# Shaping a minibinder for a Roseburia HPt domain

The target is an HPt domain-containing protein from Roseburia, possibly represented here by a single domain.

Target sequence: MDENALRAAGIDYDAALARFMGKQAIYEKYLRKLPEDAHMDAAWAALEQQDEAELLEQVHAIKGLTGTLGITGLFEQSAAIVALLRAGTREELQEKMTSLKQEWDRVCETIRQA

Starting binder sequence: SEYLEELKDFLEDIFFKLPLARFDVADSPDPNSGESKAILRIISKAEKAVLKMIEEVEEELAQ

Co-folded model of the target and the binder:
Amino acid sequence: MDENALRAAGIDYDAALARFMGKQAIYEKYLRKLPEDAHMDAAWAALEQQDEAELLEQVHAIKGLTGTLGITGLFEQSAAIVALLRAGTREELQEKMTSLKQEWDRVCETIRQA
Amino acid sequence: SEYLEELKDFLEDIFFKLPLARFDVADSPDPNSGESKAILRIISKAEKAVLKMIEEVEEELAQ
């Protein structure tokens, strides 16, 4: 994969590779699967249905996945939404979810082309 | 063989999921508890063991 394009998109490639014990082929295999991952669509569906328990579950899964893969922007945004939902607040929830979806789509496009 | 490639894919999926479990422990209410530290030690042992199994499958595929 084009590592410079990934880093320019905000992927902490070196930290993620270290979590995979230096196994570049394994790390990149699972990074390439992100565009096929269903959690973002499931989170968006939960938002539309006002199912906050399901929304929390899906965004928490996104947080773990993106943190493990080194996708710092997605990790931070999903962590903020998890914290918001756990606190029982809905302040700016629609705006934060829209931002998360936009960043998700941008990162997935970078991964497809890398 | 096809069976060895399928086993490799399965072991790699397990290897990928272990860091996810580490993030869950780091996000727990008491990540420095004795229980959390024990879970992290078990995860580390699993990571090393699964990686060794992947290497063994790769050796078999190279023959």

All structures and outcomes here are computed rather than measured, with each effect inferred by comparing predicted interfaces.

## The hydrophobic core and its flank

On helix 1, the binder's F15 rests against the target's F20, M21 and I26. After F15M, how well is this binder predicted to bind?

Result: Probably less well than the starting design, which remains our baseline. M15 keeps target F20 and M21 but loses I26. Binder F16 picks up target T68 and L69, and binder L20 reaches target G64, yet these gains do not compensate. A flexible methionine likely fills this patch less well than a broad, flat ring.

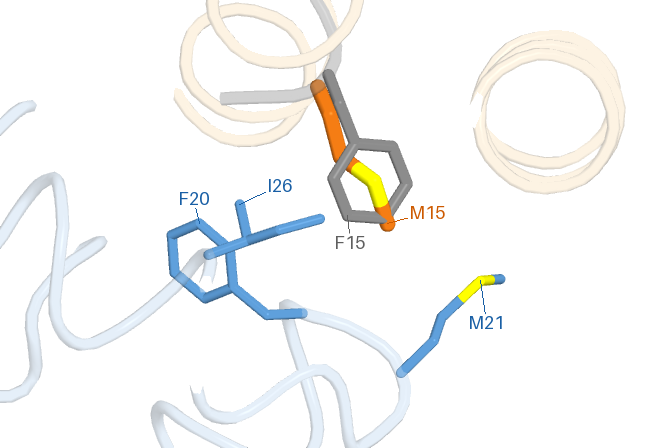
F15M beside target F20, M21 and I26, with the old side chain in gray, the new one in orange and target residues in blue. Throughout, dashed lines are the polar contacts of just the one model drawn; the text follows the consensus of the predictions, so the two can differ.

On helix 2, binder L51 lies against target M21 and K23, both in a loop, while binder E55 grazes that lysine. If L51G/E55L were made, would predicted binding suffer?

Result: Yes, it is expected to suffer. G51 only brushes target K23, and L55 has no lasting contact. Glycine removes a hydrophobic side chain and tends to loosen helices, so it is a plausible cause, although the two substitutions cannot be separated here.

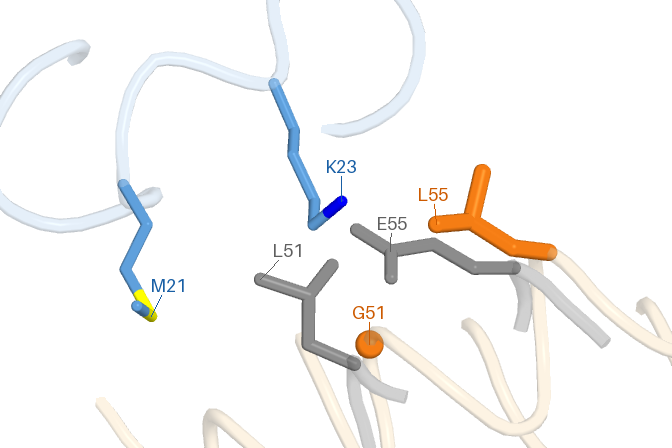
L51G/E55L with target M21 and K23.

Back on helix 1, binder F16 nestles against target F20, Y30 and L65, and binder F23 covers target R19, G67, T68 and F75. Would you expect F16M/F23T to help the binder engage?

Result: No, it is predicted to hinder engagement. M16 keeps target F20 and Y30 and trades L65 for T68 and L69. T23 meets only target G64, while binder K48 gains contact with target M21. The surface vacated by the F23 ring may explain the decline, but either substitution could contribute.

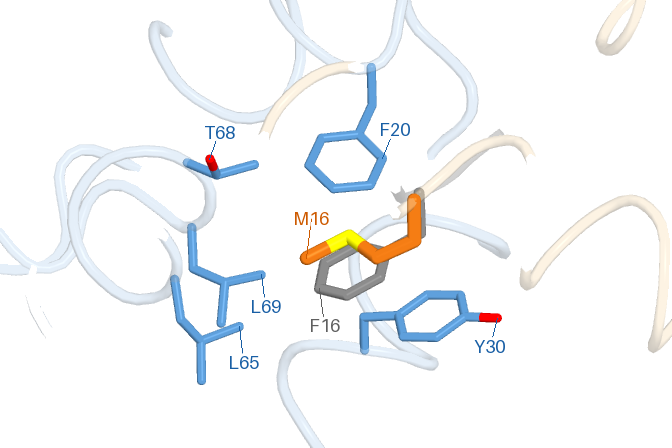
F16M with target F20, Y30, L65, T68 and L69.

The binder's neighboring rings, F15 and F16, share target F20 and between them also touch its M21, I26, Y30 and L65. In your view, does F15L/F16V make the modelled binder stick better?

Result: No, predicted binding is far worse. The mutant cannot be placed reliably on the target, so its contacts are unknown. Both replacements are hydrophobic but smaller, which suggests that this pair needs size and shape as well as greasiness.

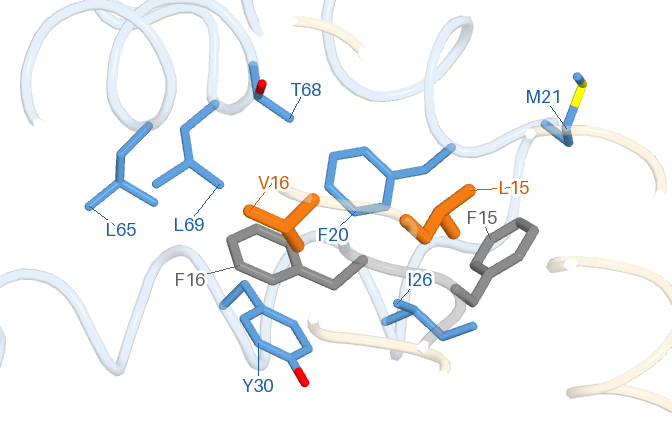
F15L/F16V with target F20, M21, I26, Y30, L65, T68 and L69.

## The polar edge and the surface beyond it

Binder E12, on helix 1, leans on target I26, forms a salt bridge with target K29 and has a backbone hydrogen bond to target Y30. Binder E55 just reaches target K23. After E12H/E55D, how well should we expect the binder to bind?

Result: Probably less well than the baseline. H12 touches target I26 and Y30 and keeps the backbone bond, but the salt bridge becomes a hydrogen bond. The shorter D55 makes no consistent contact. Weaker charge pairing with the target's lysines may be responsible, at either position or both.

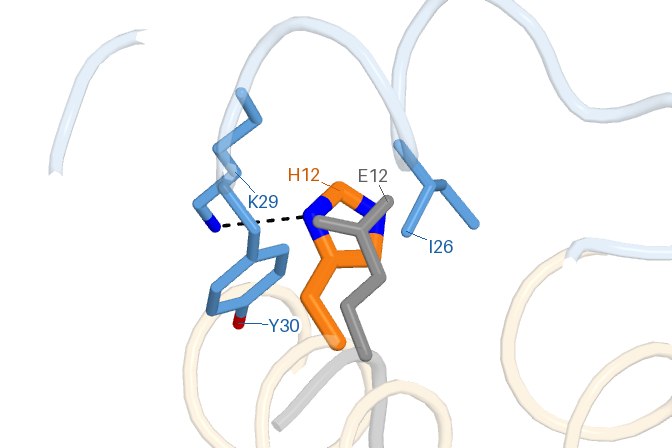
E12H with target I26, K29 and Y30.

Next door, binder D13 also has a backbone hydrogen bond to target Y30. If D13V were made, would modelled binding suffer?

Result: Yes, binding is predicted to weaken. V13 merely skims target Y30, and the hydrogen bond is gone. Valine branches close to the backbone and may disturb the local geometry that this bond needs.

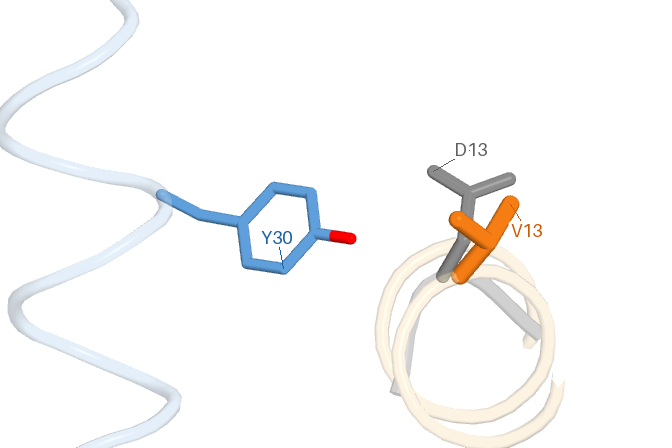
D13V with target Y30.

Binder E5, near the start of helix 1, has no regular partner on the target. Would you expect the charge reversal E5R to help engagement?

Result: No, predicted engagement seems unaffected, and the baseline keeps E5. R5 finds no partner either, so the position is probably too remote for its charge to matter much.

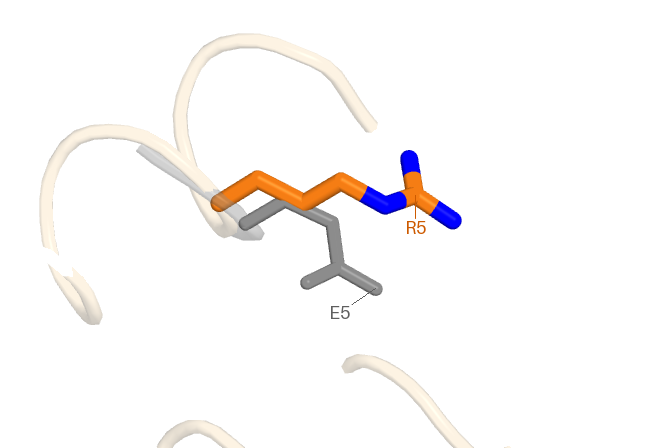
E5R, with no target residue close enough to be drawn.

Binder N32 sits in the loop between the helices, without a stable target contact. What do you think: does N32D make the modelled binder stick better?

Result: No, predicted binding stays roughly where it was, and the substitution is not kept. D32 also stays clear of the target, which likely leaves its new charge little to act on.

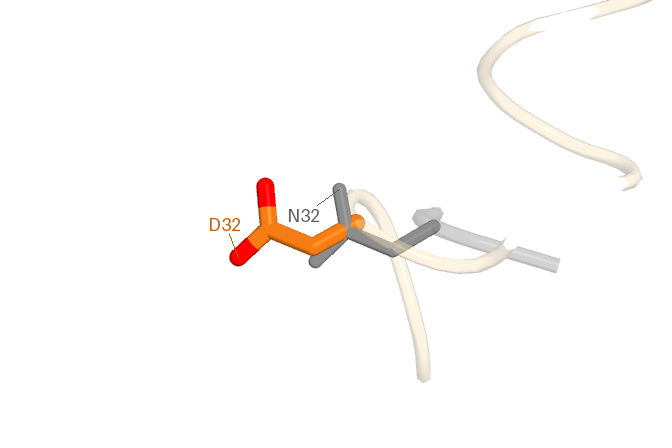
N32D, with no target residue near enough to show.

## Along the binding face of helix 1

Binder E12 engages target I26, K29 and Y30, while farther along the helix F23 lies over target R19, G67, T68 and F75. After E12F/F23V, how well is the binder predicted to bind?

Result: Probably far less well than before. No trustworthy bound arrangement emerges, so there are no new contacts to read. Giving up a salt bridge and a large ring together may weaken both ends of the binding face, though the share of each is unknown.

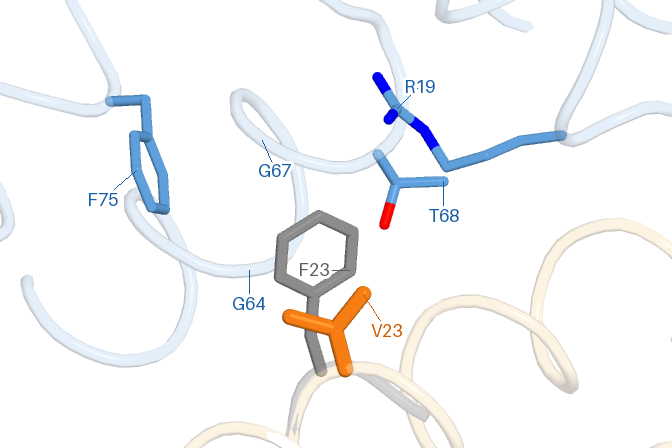
F23V, with the mutant laid onto the earlier design's pose, beside target R19, G64, G67, T68 and F75.

Binder P19 sits within helix 1, in light contact with target R19 and T68. If P19A were made, would predicted binding suffer?

Result: No, it is actually predicted to improve greatly, and this mutant becomes the baseline. A19 itself only brushes target T68. The gains appear elsewhere: binder E12 settles against target Y30, binder R22 hydrogen-bonds to the backbone of target R19, and binder D27 meets target F75. Proline lacks the amide hydrogen that a regular helix needs, whereas alanine favors helices, so the substitution probably lets the whole face seat better.

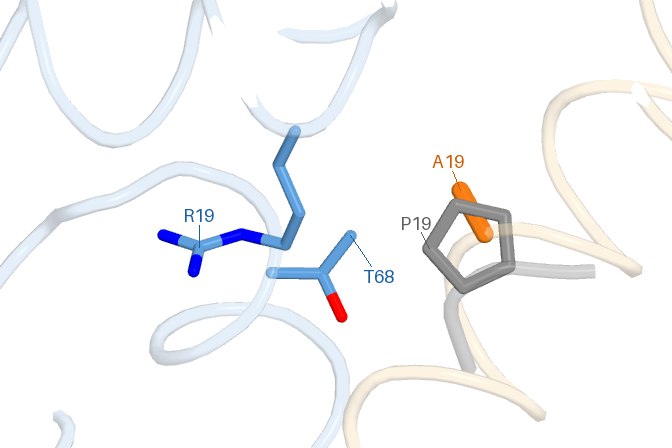
P19A with target R19 and T68.

In this baseline, binder E12 lies against target I26 and Y30, with its backbone bond to that tyrosine and its salt bridge to target K29. Would you expect E12Y to help engagement?

Result: No, the prediction is that it hinders engagement. Y12 touches target I26 and K29 and retains the backbone bond, and binder L20 gains target L65, but the salt bridge is lost. As the histidine and phenylalanine mutants also suggest, a ring seems a poor exchange for negative charge here.

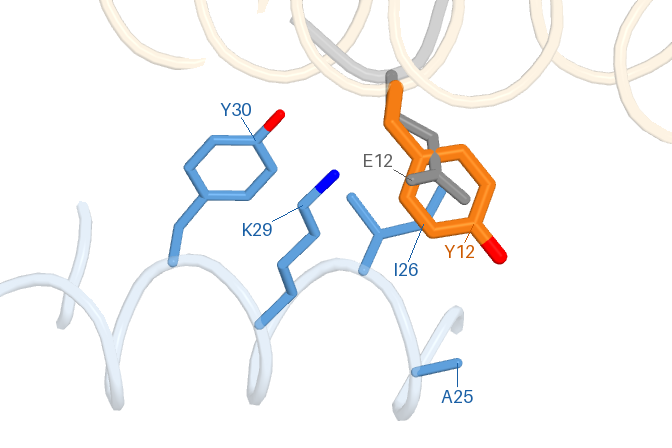
E12Y with target A25, I26, K29 and Y30.

At the far end of helix 1, binder D27 forms a salt bridge with target K63 and rests on target F75. Would you say D27N makes the modelled binder stick better?

Result: No, predicted binding is about the same, and D27 stays. N27 loses the bridge and scarcely reaches target F75, while binder E12 stops packing against target Y30. The contacts do not explain why these losses cost so little.

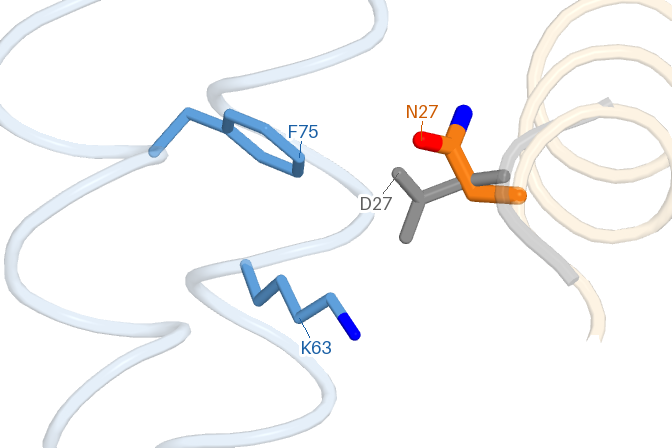
D27N with target K63 and F75.

## Around target M21 and I26

Binder I54, on helix 2, makes only glancing contact with target I26. After I54V, how well should we expect the binder to bind?

Result: Probably about as well as before, so the baseline is unchanged. V54 has no persistent target contact, and the packing of binder E12 against target Y30 again drops away. Neither contact appears to carry much weight.

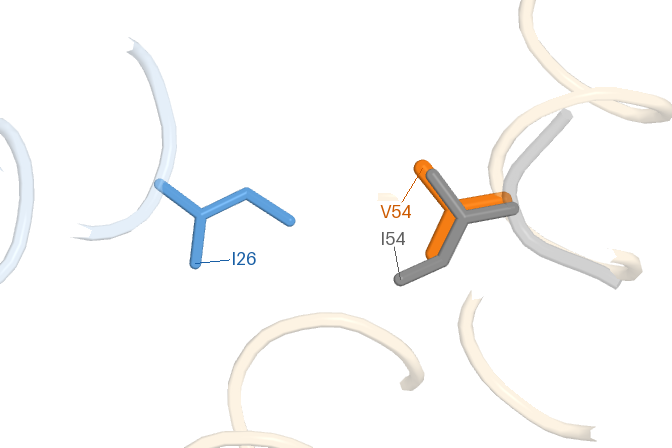
I54V with target I26.

Also on helix 2, binder I39 has no settled contact with the target, while binder E47 lies against target M21. If I39A/E47M were made, would modelled binding suffer?

Result: No, it is expected to improve, and both substitutions join P19A in the baseline. A39 remains off the interface and M47 rests on target M21, while binder R22 loses its hydrogen bond to the backbone of target R19. Methionine is plausibly a better neighbor than glutamate for a nonpolar side chain, but a contribution from I39A cannot be excluded.

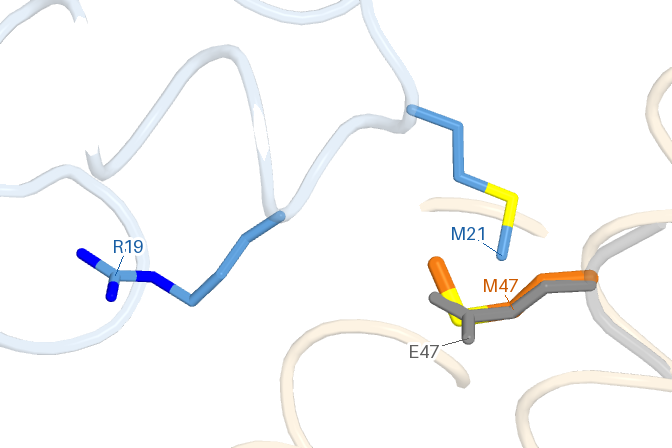
E47M with target R19 and M21.

The adjacent binder residue, K48, also leans on target M21. What is your view: does K48E make the modelled binder stick better?

Result: No, predicted binding holds roughly steady, and the baseline keeps K48. E48 still touches target M21, which suggests that the contact relies on the side chain's carbon stem more than on its charged tip.

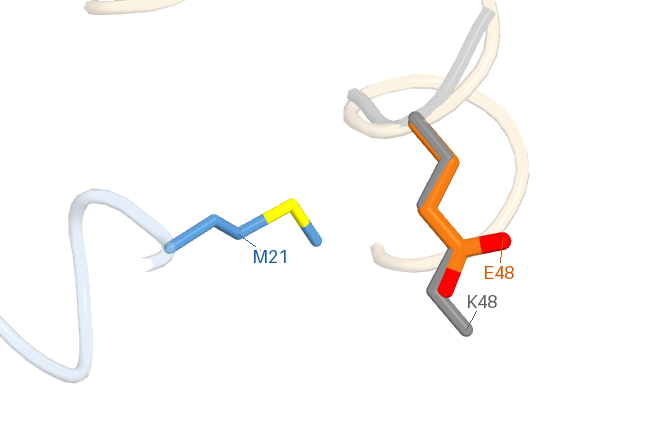
K48E with target M21.

On helix 1, binder F15 contacts target F20, M21 and I26, and binder L20 contacts target L65 and T68. Would you expect F15W/L20T to help engagement?

Result: No, it is predicted to hinder engagement severely, and the baseline stands. W15 keeps the same partners, T20 touches only target G64, and binder F16 gains target L69. The small, polar threonine may leave a hydrophobic patch underfilled, and tryptophan may crowd its site, but this mutant cannot distinguish the two effects.

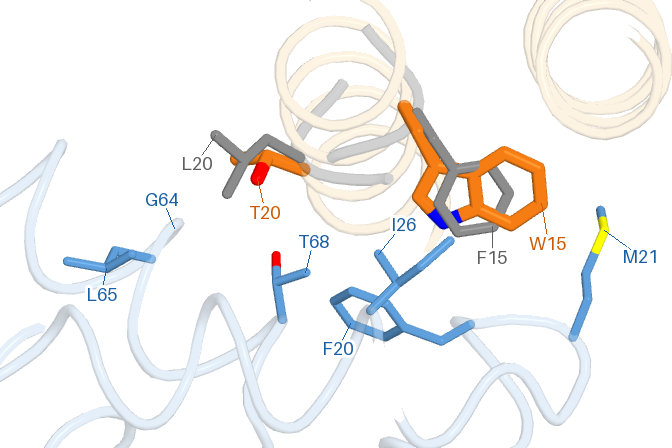
F15W/L20T with target F20, M21, I26, G64, L65 and T68.

## The interface as a whole

The best design carries P19A/I39A/E47M. It is predicted to bind far better than the starting design, and its interface is modelled with confidence.

Final binder sequence: SEYLEELKDFLEDIFFKLALARFDVADSPDPNSGESKAALRIISKAMKAVLKMIEEVEEELAQ

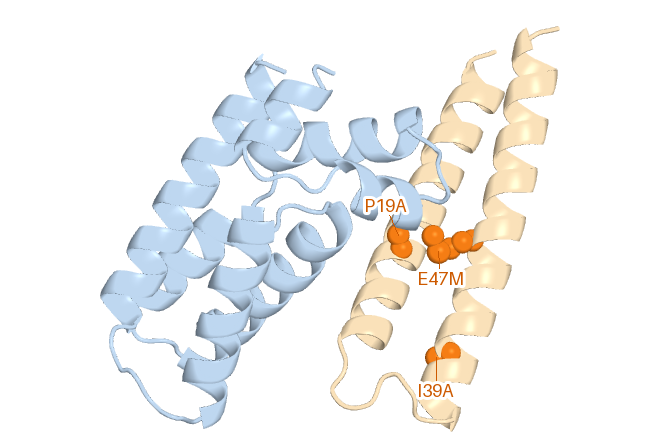
The whole final complex, with the target in pale blue, the binder in pale orange and the side chains changed by P19A/I39A/E47M as orange spheres.

So what does this target want from a binder? The predictions favor a regular helix that lays large hydrophobic side chains across target F20, M21, I26, Y30, L65, T68 and F75. Binder F15, F16, L20 and F23 supply them, with alanine preferred to proline at position 19. Only F15 among those large residues is tested alone, so the case for the others rests on paired substitutions.

At the polar edge, the predictions favor binder E12 opposite target K29 and binder D13 beside target Y30. Binder D9 also pairs with that lysine, though it is untested. On helix 2, they favor nonpolar M47 and L51 against target M21, again on paired evidence, and binder E55 forms a salt bridge with target K23 in the final model. Binder positions 5, 27, 32, 48 and 54 tolerate the substitutions tried.

The predictions argue against a proline within the binding helix, against shrinking the core hydrophobic side chains, and against trading the acidic residues near target K29 and Y30 for rings or nonpolar groups.